Designing a minibinder against a Chloroflexota transcriptional repressor

The surface that the binder covers on this transcriptional repressor from Chloroflexota spans a helical face, the strands beside it and their neighboring loops. It is rich in arginine, with tyrosines, glutamates and small nonpolar side chains set among the positive charges. The binder, an 84-residue miniprotein, meets it mainly with strands and loops.

Target sequence: MSCGQKLIAELRRQGYRLTPQREMIVEAVAHAGRHITAEEVLELVRTHSSAVNVATVYRTLELLARLGLVSRADLGGGSVTYACQAHGHHGHLVCTRCGTVTEVDSEAFATLEEQLRESFGFAPAARHFAVHGLCAGCRAELAQEAPQAPEPSPAACTE

Starting binder sequence: DRIMERFKKEYNGAIIPAKSPEEVLEIIKKEAEKRGVKVESAYYDKSGNVFYLPYKDDEGRDDLFLAEVSKEDEDKFRVRILED

Computed backbone of the complex, before any changes:
């Protein structure tokens, strides 16, 4: 059973009836394997059905988000994206200097999640991580300029 | 849900004086709240120029006000209600 078929089955188990168009929307977000916008979903579905309208896409994605089957996130620039929770383990590396977003597989965070459980008794509820920092290109540029400034870190609240 | 049906008809095609789409969203949210609509949140999706307001209808069910926004003039935006 595909990931999209699992989501459709869960929606039906909860009592929702799905038109063929809404099933295609669910399949599109389930198979994306990344955060995807409503416009991207619309484009994917319209390659198979030109009758799908944008309202149906937004309403279906928001239903999934309300039910906790997808996560909703603004990954930068004010665009709203959706990612299937059934894939579980999406991470994002956001460069604070150039704005580049790198998607990483959940395995990149597996050790961190284990440490959170072991050391702090913390069980992360969401499998969606965003880590802000500097990409390799920006790190290389800064390393060429001057490595003398210690830290102007405003997050160094040492109370 | 007669309040929100009237609200949608009132705002479909409306030109709203505002400096940004985010300001339009705030205006629409406040106007819906004035009419007694329980707006839970408000989102502007820049990628599609769409805003949506989850709310509770008069039977307590979840519903979604969905509209496209477009720049009409320098300080004016046009709102178009999106229906499926």
């Amino acid at each position: 059973m595909s990931c999209g078929q699992k989501l459709i089955a869960e929606l039906r188990r909860q009592g929702y009836r799905l038109t063929p168009q809404r099933e295609m929307i669910v399949e599109a977000v389930a198979h994306a394997g990344r955060h995807i916008t409503a416009e991207e979903v619309l484009e994917l579905v319209r390659t198979h059905s030109s009758a799908v309208n944008v309202a149906t896409v937004y309403r279906t994605l928001e239903l999934l988000a309300r039910l906790g089957l997808v996560s909703r996130a603004d990954l930068g620039g004010g665009s709203v994206t959706y990612a299937c929770q059934a894939h579980g383990h999406h991470g994002h590396l956001v460069c604070t200097r150039c704005g580049t977003v790198t998607e990483v597989d959940s395995e990149a965070f597996a050790t961190l999640e284990e440490q959170l459980r072991e050391s702090f008794g913390f069980a992360p509820a969401a499998r969606h991580f965003a880590v802000h920092g500097l990409c390799a290109g920006c790190r290389a540029e800064l390393a060429q300029e001057a490595p003398q400034a210690p830290e102007p870190s405003p997050a160094a609240c040492t109370e | 849900d007669r309040i929100m049906e009237r609200f949608k008809k009132e705002y479909n095609g409306a030109i709203i004086p505002a400096k940004s789409p985010e300001e339009v969203l705030e205006i629409i949210k406040k106007e819906a709240e004035k009419r007694g609509v329980k707006v839970e949140s408000a989102y502007y999706d820049k990628s599609g120029n769409v805003f949506y307001l989850p709310y509770k209808d008069d039977e307590g069910r979840d519903d979604l006000f969905l509209a496209e926004v477009s720049k009409e003039d320098e300080d004016k935006f046009r709102v178009r209600i999106l229906e499926d």

At the outset, binder Asp45, Val50, Tyr52 and Leu66 gather around target Tyr58, while acidic binder side chains pair with target Arg59 and Arg66. All structures and all effects on binding described here are computed, not measured. Each trial makes a mutation in the working design, meaning the best binder so far, and is judged against it.

1. Model output for p.Pro54Trp: improved binding to the target. The proline, in the binder's third strand, has no steady contact, whereas tryptophan lies against target Glu62 and Arg66 and hydrogen-bonds to the glutamate. The indole probably suits this helical patch because it offers both a broad face and an NH donor. Binder Tyr43 and Ser47 also gain contacts, and the mutation enters the working design.

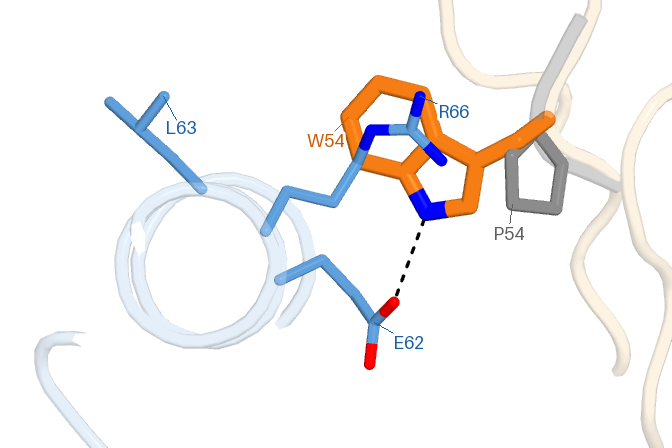
The p.Pro54Trp site, with the old side chain in gray, the new one in orange, and target Glu62, Leu63 and Arg66 in blue. Here and below, any dashes link polar atoms that lie close in one sampled model; the text counts only contacts that most of the models share.

2. Carrying p.Tyr43Asn, the binder forms a predicted interaction with the target that roughly matches that of the working design. Asparagine, in the second strand, preserves the hydrogen bond to target Arg72 but gives up the ring's packing and the bond to target Glu62. The ring appears dispensable, although a new salt bridge from binder Asp84 to target Arg22 may compensate. Tyr43 stays.

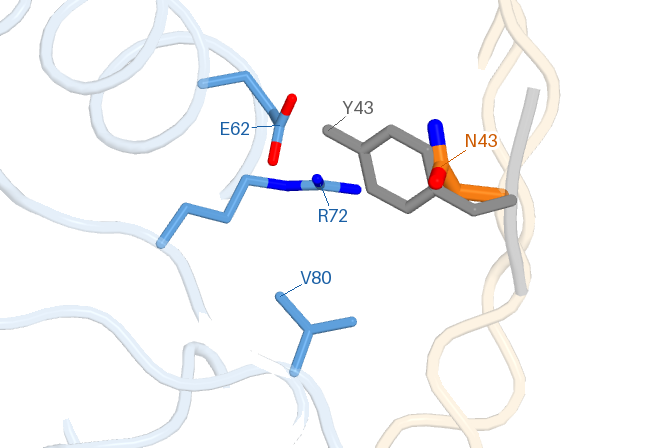
The p.Tyr43Asn site with target Glu62, Arg72 and Val80.

3. Introduced into the working design, p.Asp62Glu produces essentially no net change in predicted binding. Either acid at this fourth-strand position forms a salt bridge with target Arg66, whose flexible side chain presumably accommodates the extra methylene. The binder keeps Asp62.

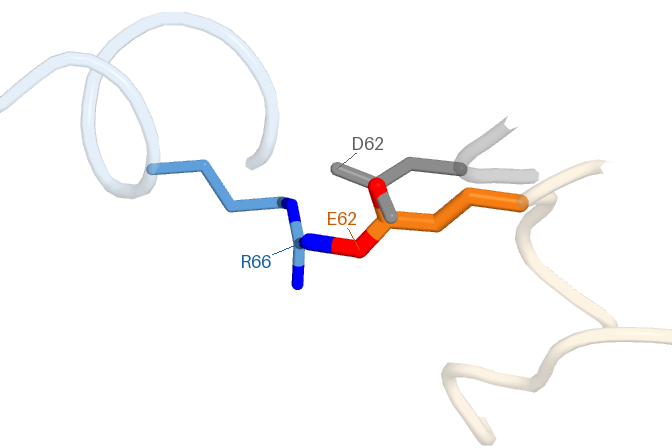
The p.Asp62Glu site beside target Arg66.

4. Model output for p.Asp45Val: impaired binding to the target. In the second strand, aspartate hydrogen-bonds to target Tyr58 and to the backbone of target Val80. Valine still touches both residues, but its side chain cannot accept hydrogen bonds, and binder Tyr43 loses its own bonds as well. New polar contacts elsewhere, including those to target Glu39, apparently fail to make up the difference. Asp45 is retained.

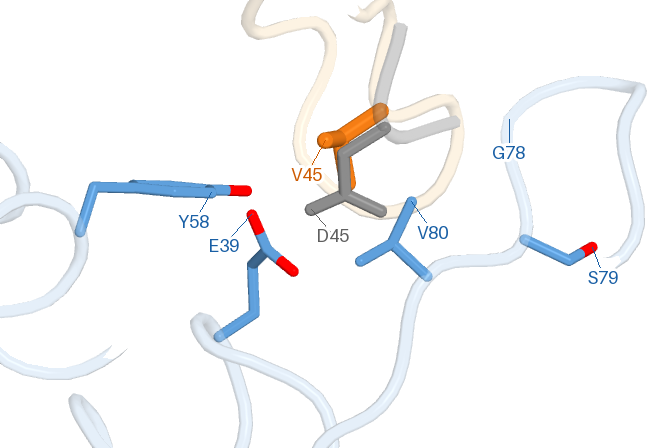
The p.Asp45Val site with target Glu39, Tyr58, Gly78, Ser79 and Val80.

5. Carrying p.Leu64Tyr, the binder is predicted to hold the target more weakly than the working design does. This fourth-strand leucine rests against target Arg59 and Glu62, and its backbone hydrogen-bonds to the arginine. Tyrosine retains only the packing with Arg59, and binder Tyr43 loses touch with target Arg72. The larger, rigid ring may shift the strand out of position, and Leu64 remains.

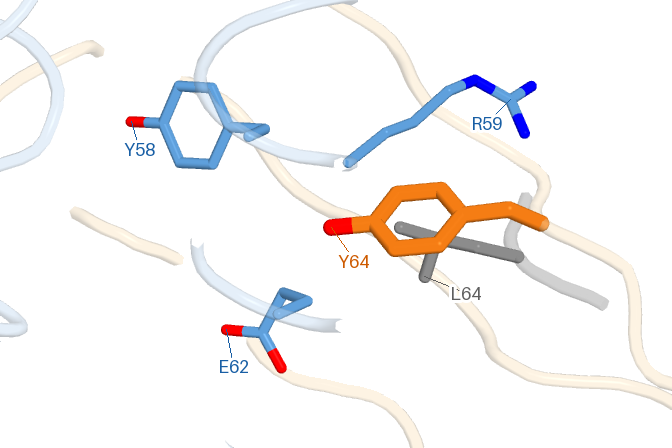
The p.Leu64Tyr site with target Tyr58, Arg59 and Glu62.

6. Introduced into the working design, p.Tyr52Phe produces a predicted gain in binding. The third-strand ring stays against target Tyr58 and Glu62, while its hydrogen bonds to target Glu62 and Tyr82 disappear with the hydroxyl. Binder Asp84 gains a salt bridge to target Arg22, but binder Tyr43 and Asp63 lose contacts. These exchanges do not clearly explain the gain; perhaps the hydroxyl crowds the site. Phe52 is carried forward.

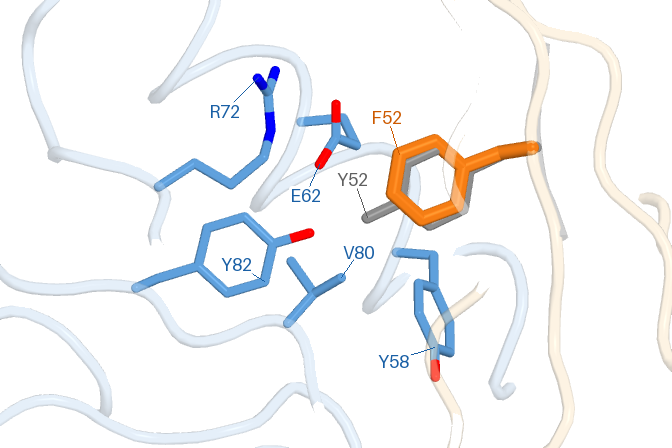
The p.Tyr52Phe site among target Tyr58, Glu62, Arg72, Val80 and Tyr82.

7. Model output for p.Gly48Tyr: impaired binding to the target. This loop glycine only grazes target Glu39 and Tyr58, whereas tyrosine settles against both and reaches target Leu42 and Val54. Meanwhile, binder Ser47 leaves target Thr37 for Ser79, and binder Leu82 parts from target Val54. The added bulk may displace its neighbors, or the loop may need the backbone freedom of glycine. Gly48 stays.

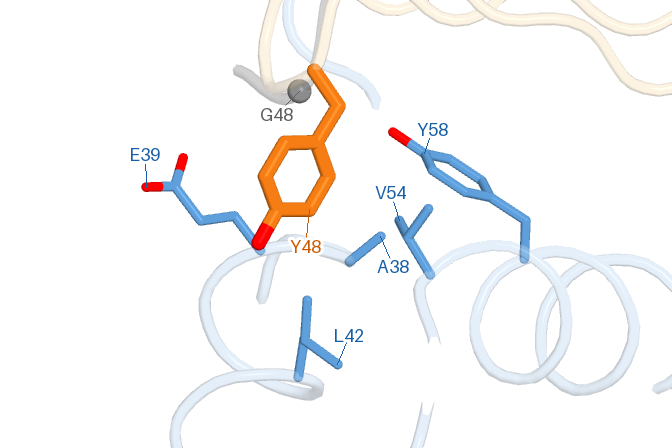
The p.Gly48Tyr site with target Ala38, Glu39, Leu42, Val54 and Tyr58.

8. Carrying p.Glu83His, the binder forms a modelled interaction about as strong as that of the working design. This residue near the C terminus loses its salt bridge to target Arg59 but keeps its backbone hydrogen bond to target Asn53. Binder Asp63 pairs with the arginine instead, which may offset the loss. The mutation is not adopted.

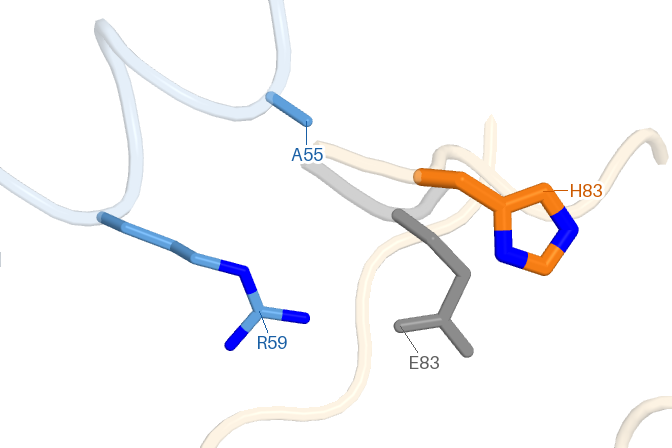
The p.Glu83His site near target Ala55 and Arg59.

9. Introduced into the working design, p.Phe52Leu produces a gain in computed binding. Leucine touches target Tyr58 and Glu62 just as phenylalanine does, and binder Asp63 recovers its salt bridge to target Arg59. A smaller, more adaptable side chain may let the binder's sheet sit more comfortably on the target helix. Leu52 joins the working design.

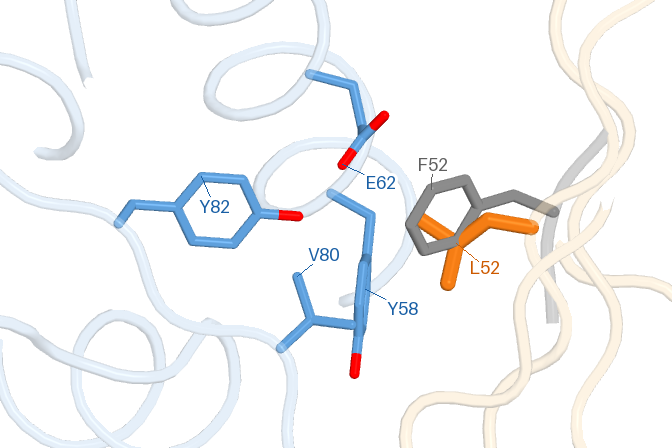
The p.Phe52Leu site with target Tyr58, Glu62, Val80 and Tyr82.

10. Model output for p.Asp1Ser: essentially unaltered binding to the target. Neither residue makes a lasting target contact from the binder's N terminus, so removing this charge probably has little bearing on the interface. Asp1 is kept.

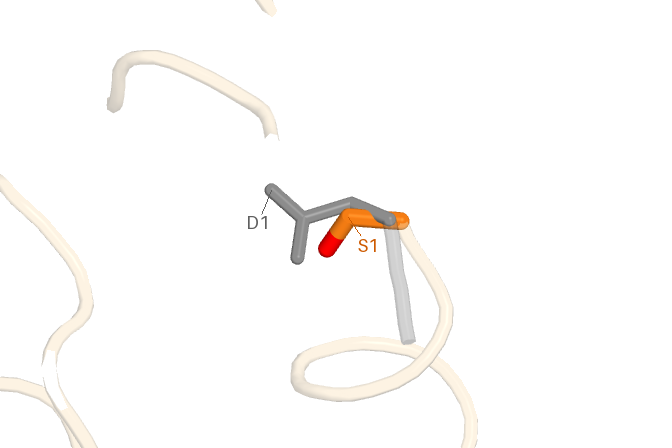
The p.Asp1Ser site, with no target residue close enough to be drawn.

11. Carrying p.Ser41Glu, the binder is expected to engage the target about as strongly as the working design does. The second-strand serine has no regular partner, while glutamate forms salt bridges with target Arg66 and Arg72. Surface ion pairs often do little more than repay the cost of shedding water and ordering side chains, which may be the case here. Ser41 remains.

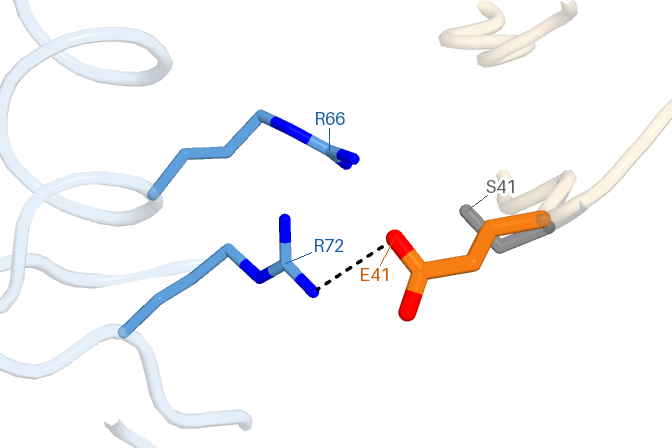
The p.Ser41Glu site with target Arg66 and Arg72.

12. Introduced into the working design, p.Asp63Glu produces no appreciable change in predicted binding. The fourth-strand aspartate pairs with target Arg59, but the longer glutamate finds no stable contact. Binder Glu83 and Asp84 also engage that arginine, so this bridge may be redundant. The mutation is set aside.

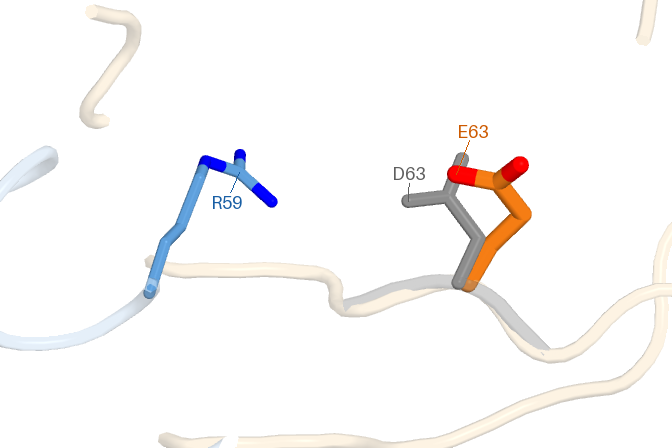
The p.Asp63Glu site beside target Arg59.

13. Model output for p.Leu52Gln: binding to the target about unaltered. Glutamine stays against target Glu62 and trades contact with target Tyr58 for a hydrogen bond to target Arg72. Binder Asp45 also loses its hold on Tyr58, and binder Asp84 its bridge to target Arg22. The new bond may compensate, and the series suggests that avoiding a bulky ring matters more here than hydrophobicity. Leu52 stays.

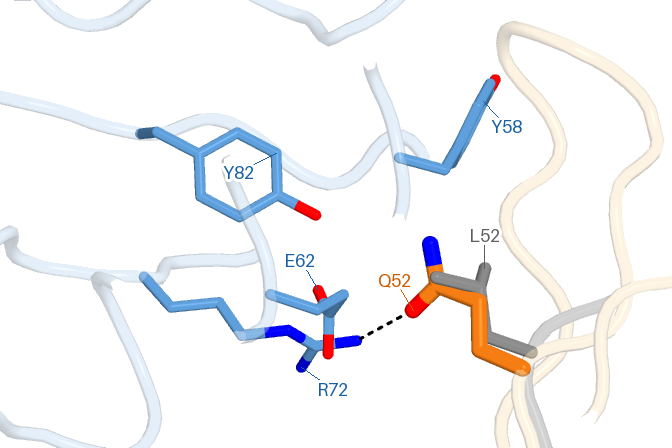
The p.Leu52Gln site with target Tyr58, Glu62, Arg72 and Tyr82.

14. Carrying p.Val50Phe, the binder forms a predicted interaction that is far weaker than that of the working design. Valine, in the third strand, sits against target Tyr58. Phenylalanine keeps that contact and extends to target Val54, but binder Leu82, Leu66 and Ser47 lose their respective contacts with target Val54, Arg59 and Thr37. The ring plausibly acts as a wedge in a closely fitted region. Val50 is retained.

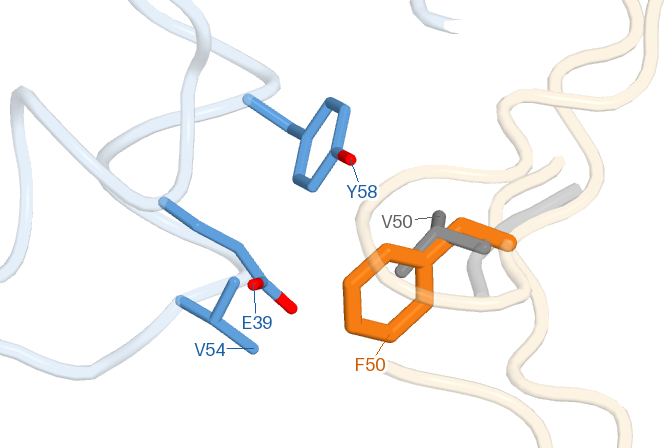
The p.Val50Phe site with target Glu39, Val54 and Tyr58.

15. Introduced into the working design, p.Tyr43Trp leaves modelled binding about where it is. Tryptophan still lies along target Arg72, losing the hydrogen bond to it while adding contact with target Glu62. Together with the asparagine trial, this suggests a tolerant position where either polar or packing contact serves. The binder keeps Tyr43.

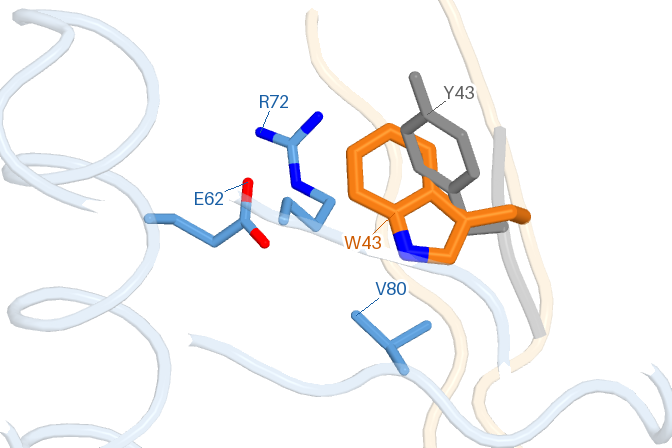
The p.Tyr43Trp site with target Glu62, Arg72 and Val80.

16. Model output for p.Lys46Thr: essentially unaltered binding to the target. Both residues in this binder loop touch target Gly78 and bond to it backbone to backbone. Threonine adds hydrogen bonds to the main chain of target Gly77, Gly78 and Ser79, but these may merely replace bonds to water. Lys46 remains.

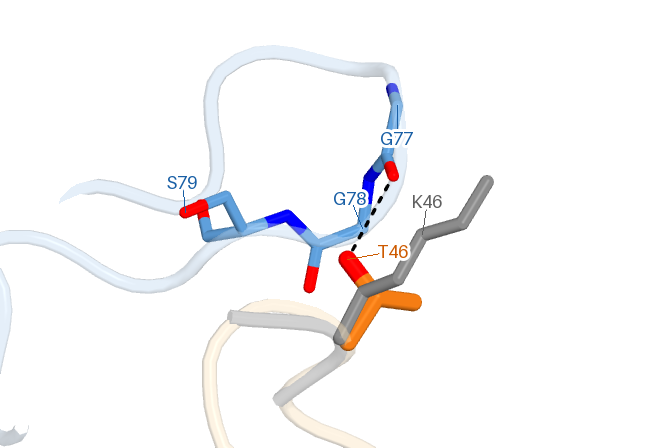
The p.Lys46Thr site beside target Gly77, Gly78 and Ser79.

17. Carrying p.Asp45Trp, the binder is predicted to bind far more weakly than the working design. Like valine, tryptophan touches target Tyr58 and Val80 without reproducing the aspartate's hydrogen bonds. Binder Leu52 also separates from target Tyr58, and binder Ser47 from target Thr37. Crowding probably compounds the loss of a polar anchor. Asp45 stays.

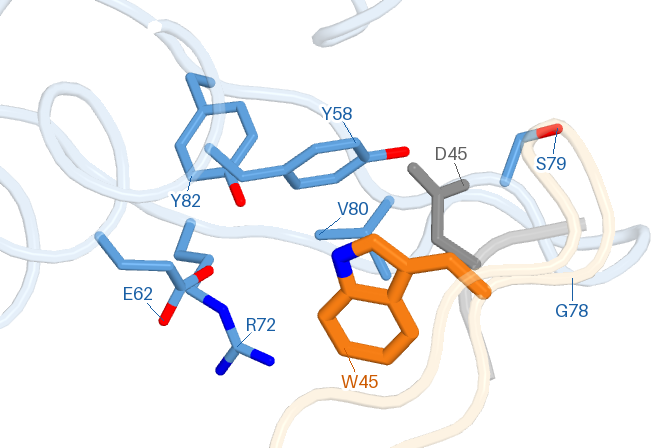
The p.Asp45Trp site among target residues including Tyr58, Gly78, Ser79 and Val80.

18. Introduced into the working design, p.Leu66Ser produces a loss in predicted binding. From the fourth strand, leucine covers target Ala55, Tyr58 and Arg59, whereas serine makes no persistent contact. Binder Asp84 also loses its salt bridge to Arg59. The short, polar side chain likely leaves the nonpolar parts of this helical patch poorly covered. Leu66 is kept.

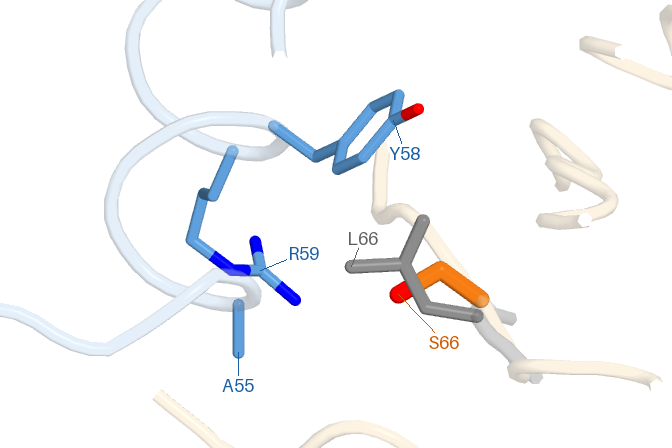
The p.Leu66Ser site with target Ala55, Tyr58 and Arg59.

The best design overall is the one reached in trial 9, which differs from the start by p.Tyr52Leu + p.Pro54Trp, the leucine arriving by way of phenylalanine. Its predicted binding is far better than that of the starting design, and its interface is modelled with confidence.

Final binder sequence: DRIMERFKKEYNGAIIPAKSPEEVLEIIKKEAEKRGVKVESAYYDKSGNVFLLWYKDDEGRDDLFLAEVSKEDEDKFRVRILED

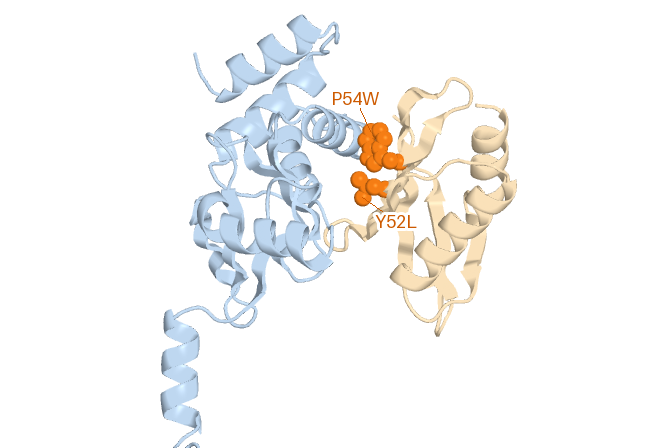
The final complex, with the target in pale blue, the binder in pale orange, and the side chains changed by p.Tyr52Leu + p.Pro54Trp as orange spheres.

For this target, the predictions favor a close fit of modestly sized side chains around its Tyr58. Binder position 45 is best served by a short hydrogen-bond acceptor, aspartate, which reaches both that tyrosine and the backbone of target Val80. Binder position 50 favors compact valine, positions 64 and 66 favor leucine against the target helix, and position 52 does better with leucine or glutamine than with a ring. The one place where added aromatic bulk is predicted to help is binder position 54, where tryptophan meets target Glu62 and Arg66 from a previously idle site.

Around this center, acidic binder residues complement the target's arginines, although adding or removing an individual charge pairing changes predicted binding little. Binder positions 41, 43, 46, 62, 63 and 83 all tolerate the replacements tried. The predictions argue against aromatic rings at binder positions 45, 48, 50 and 64, against a nonpolar replacement for Asp45, and against trimming Leu66 to a small polar residue. A new contact is most promising when it leaves the existing fit undisturbed.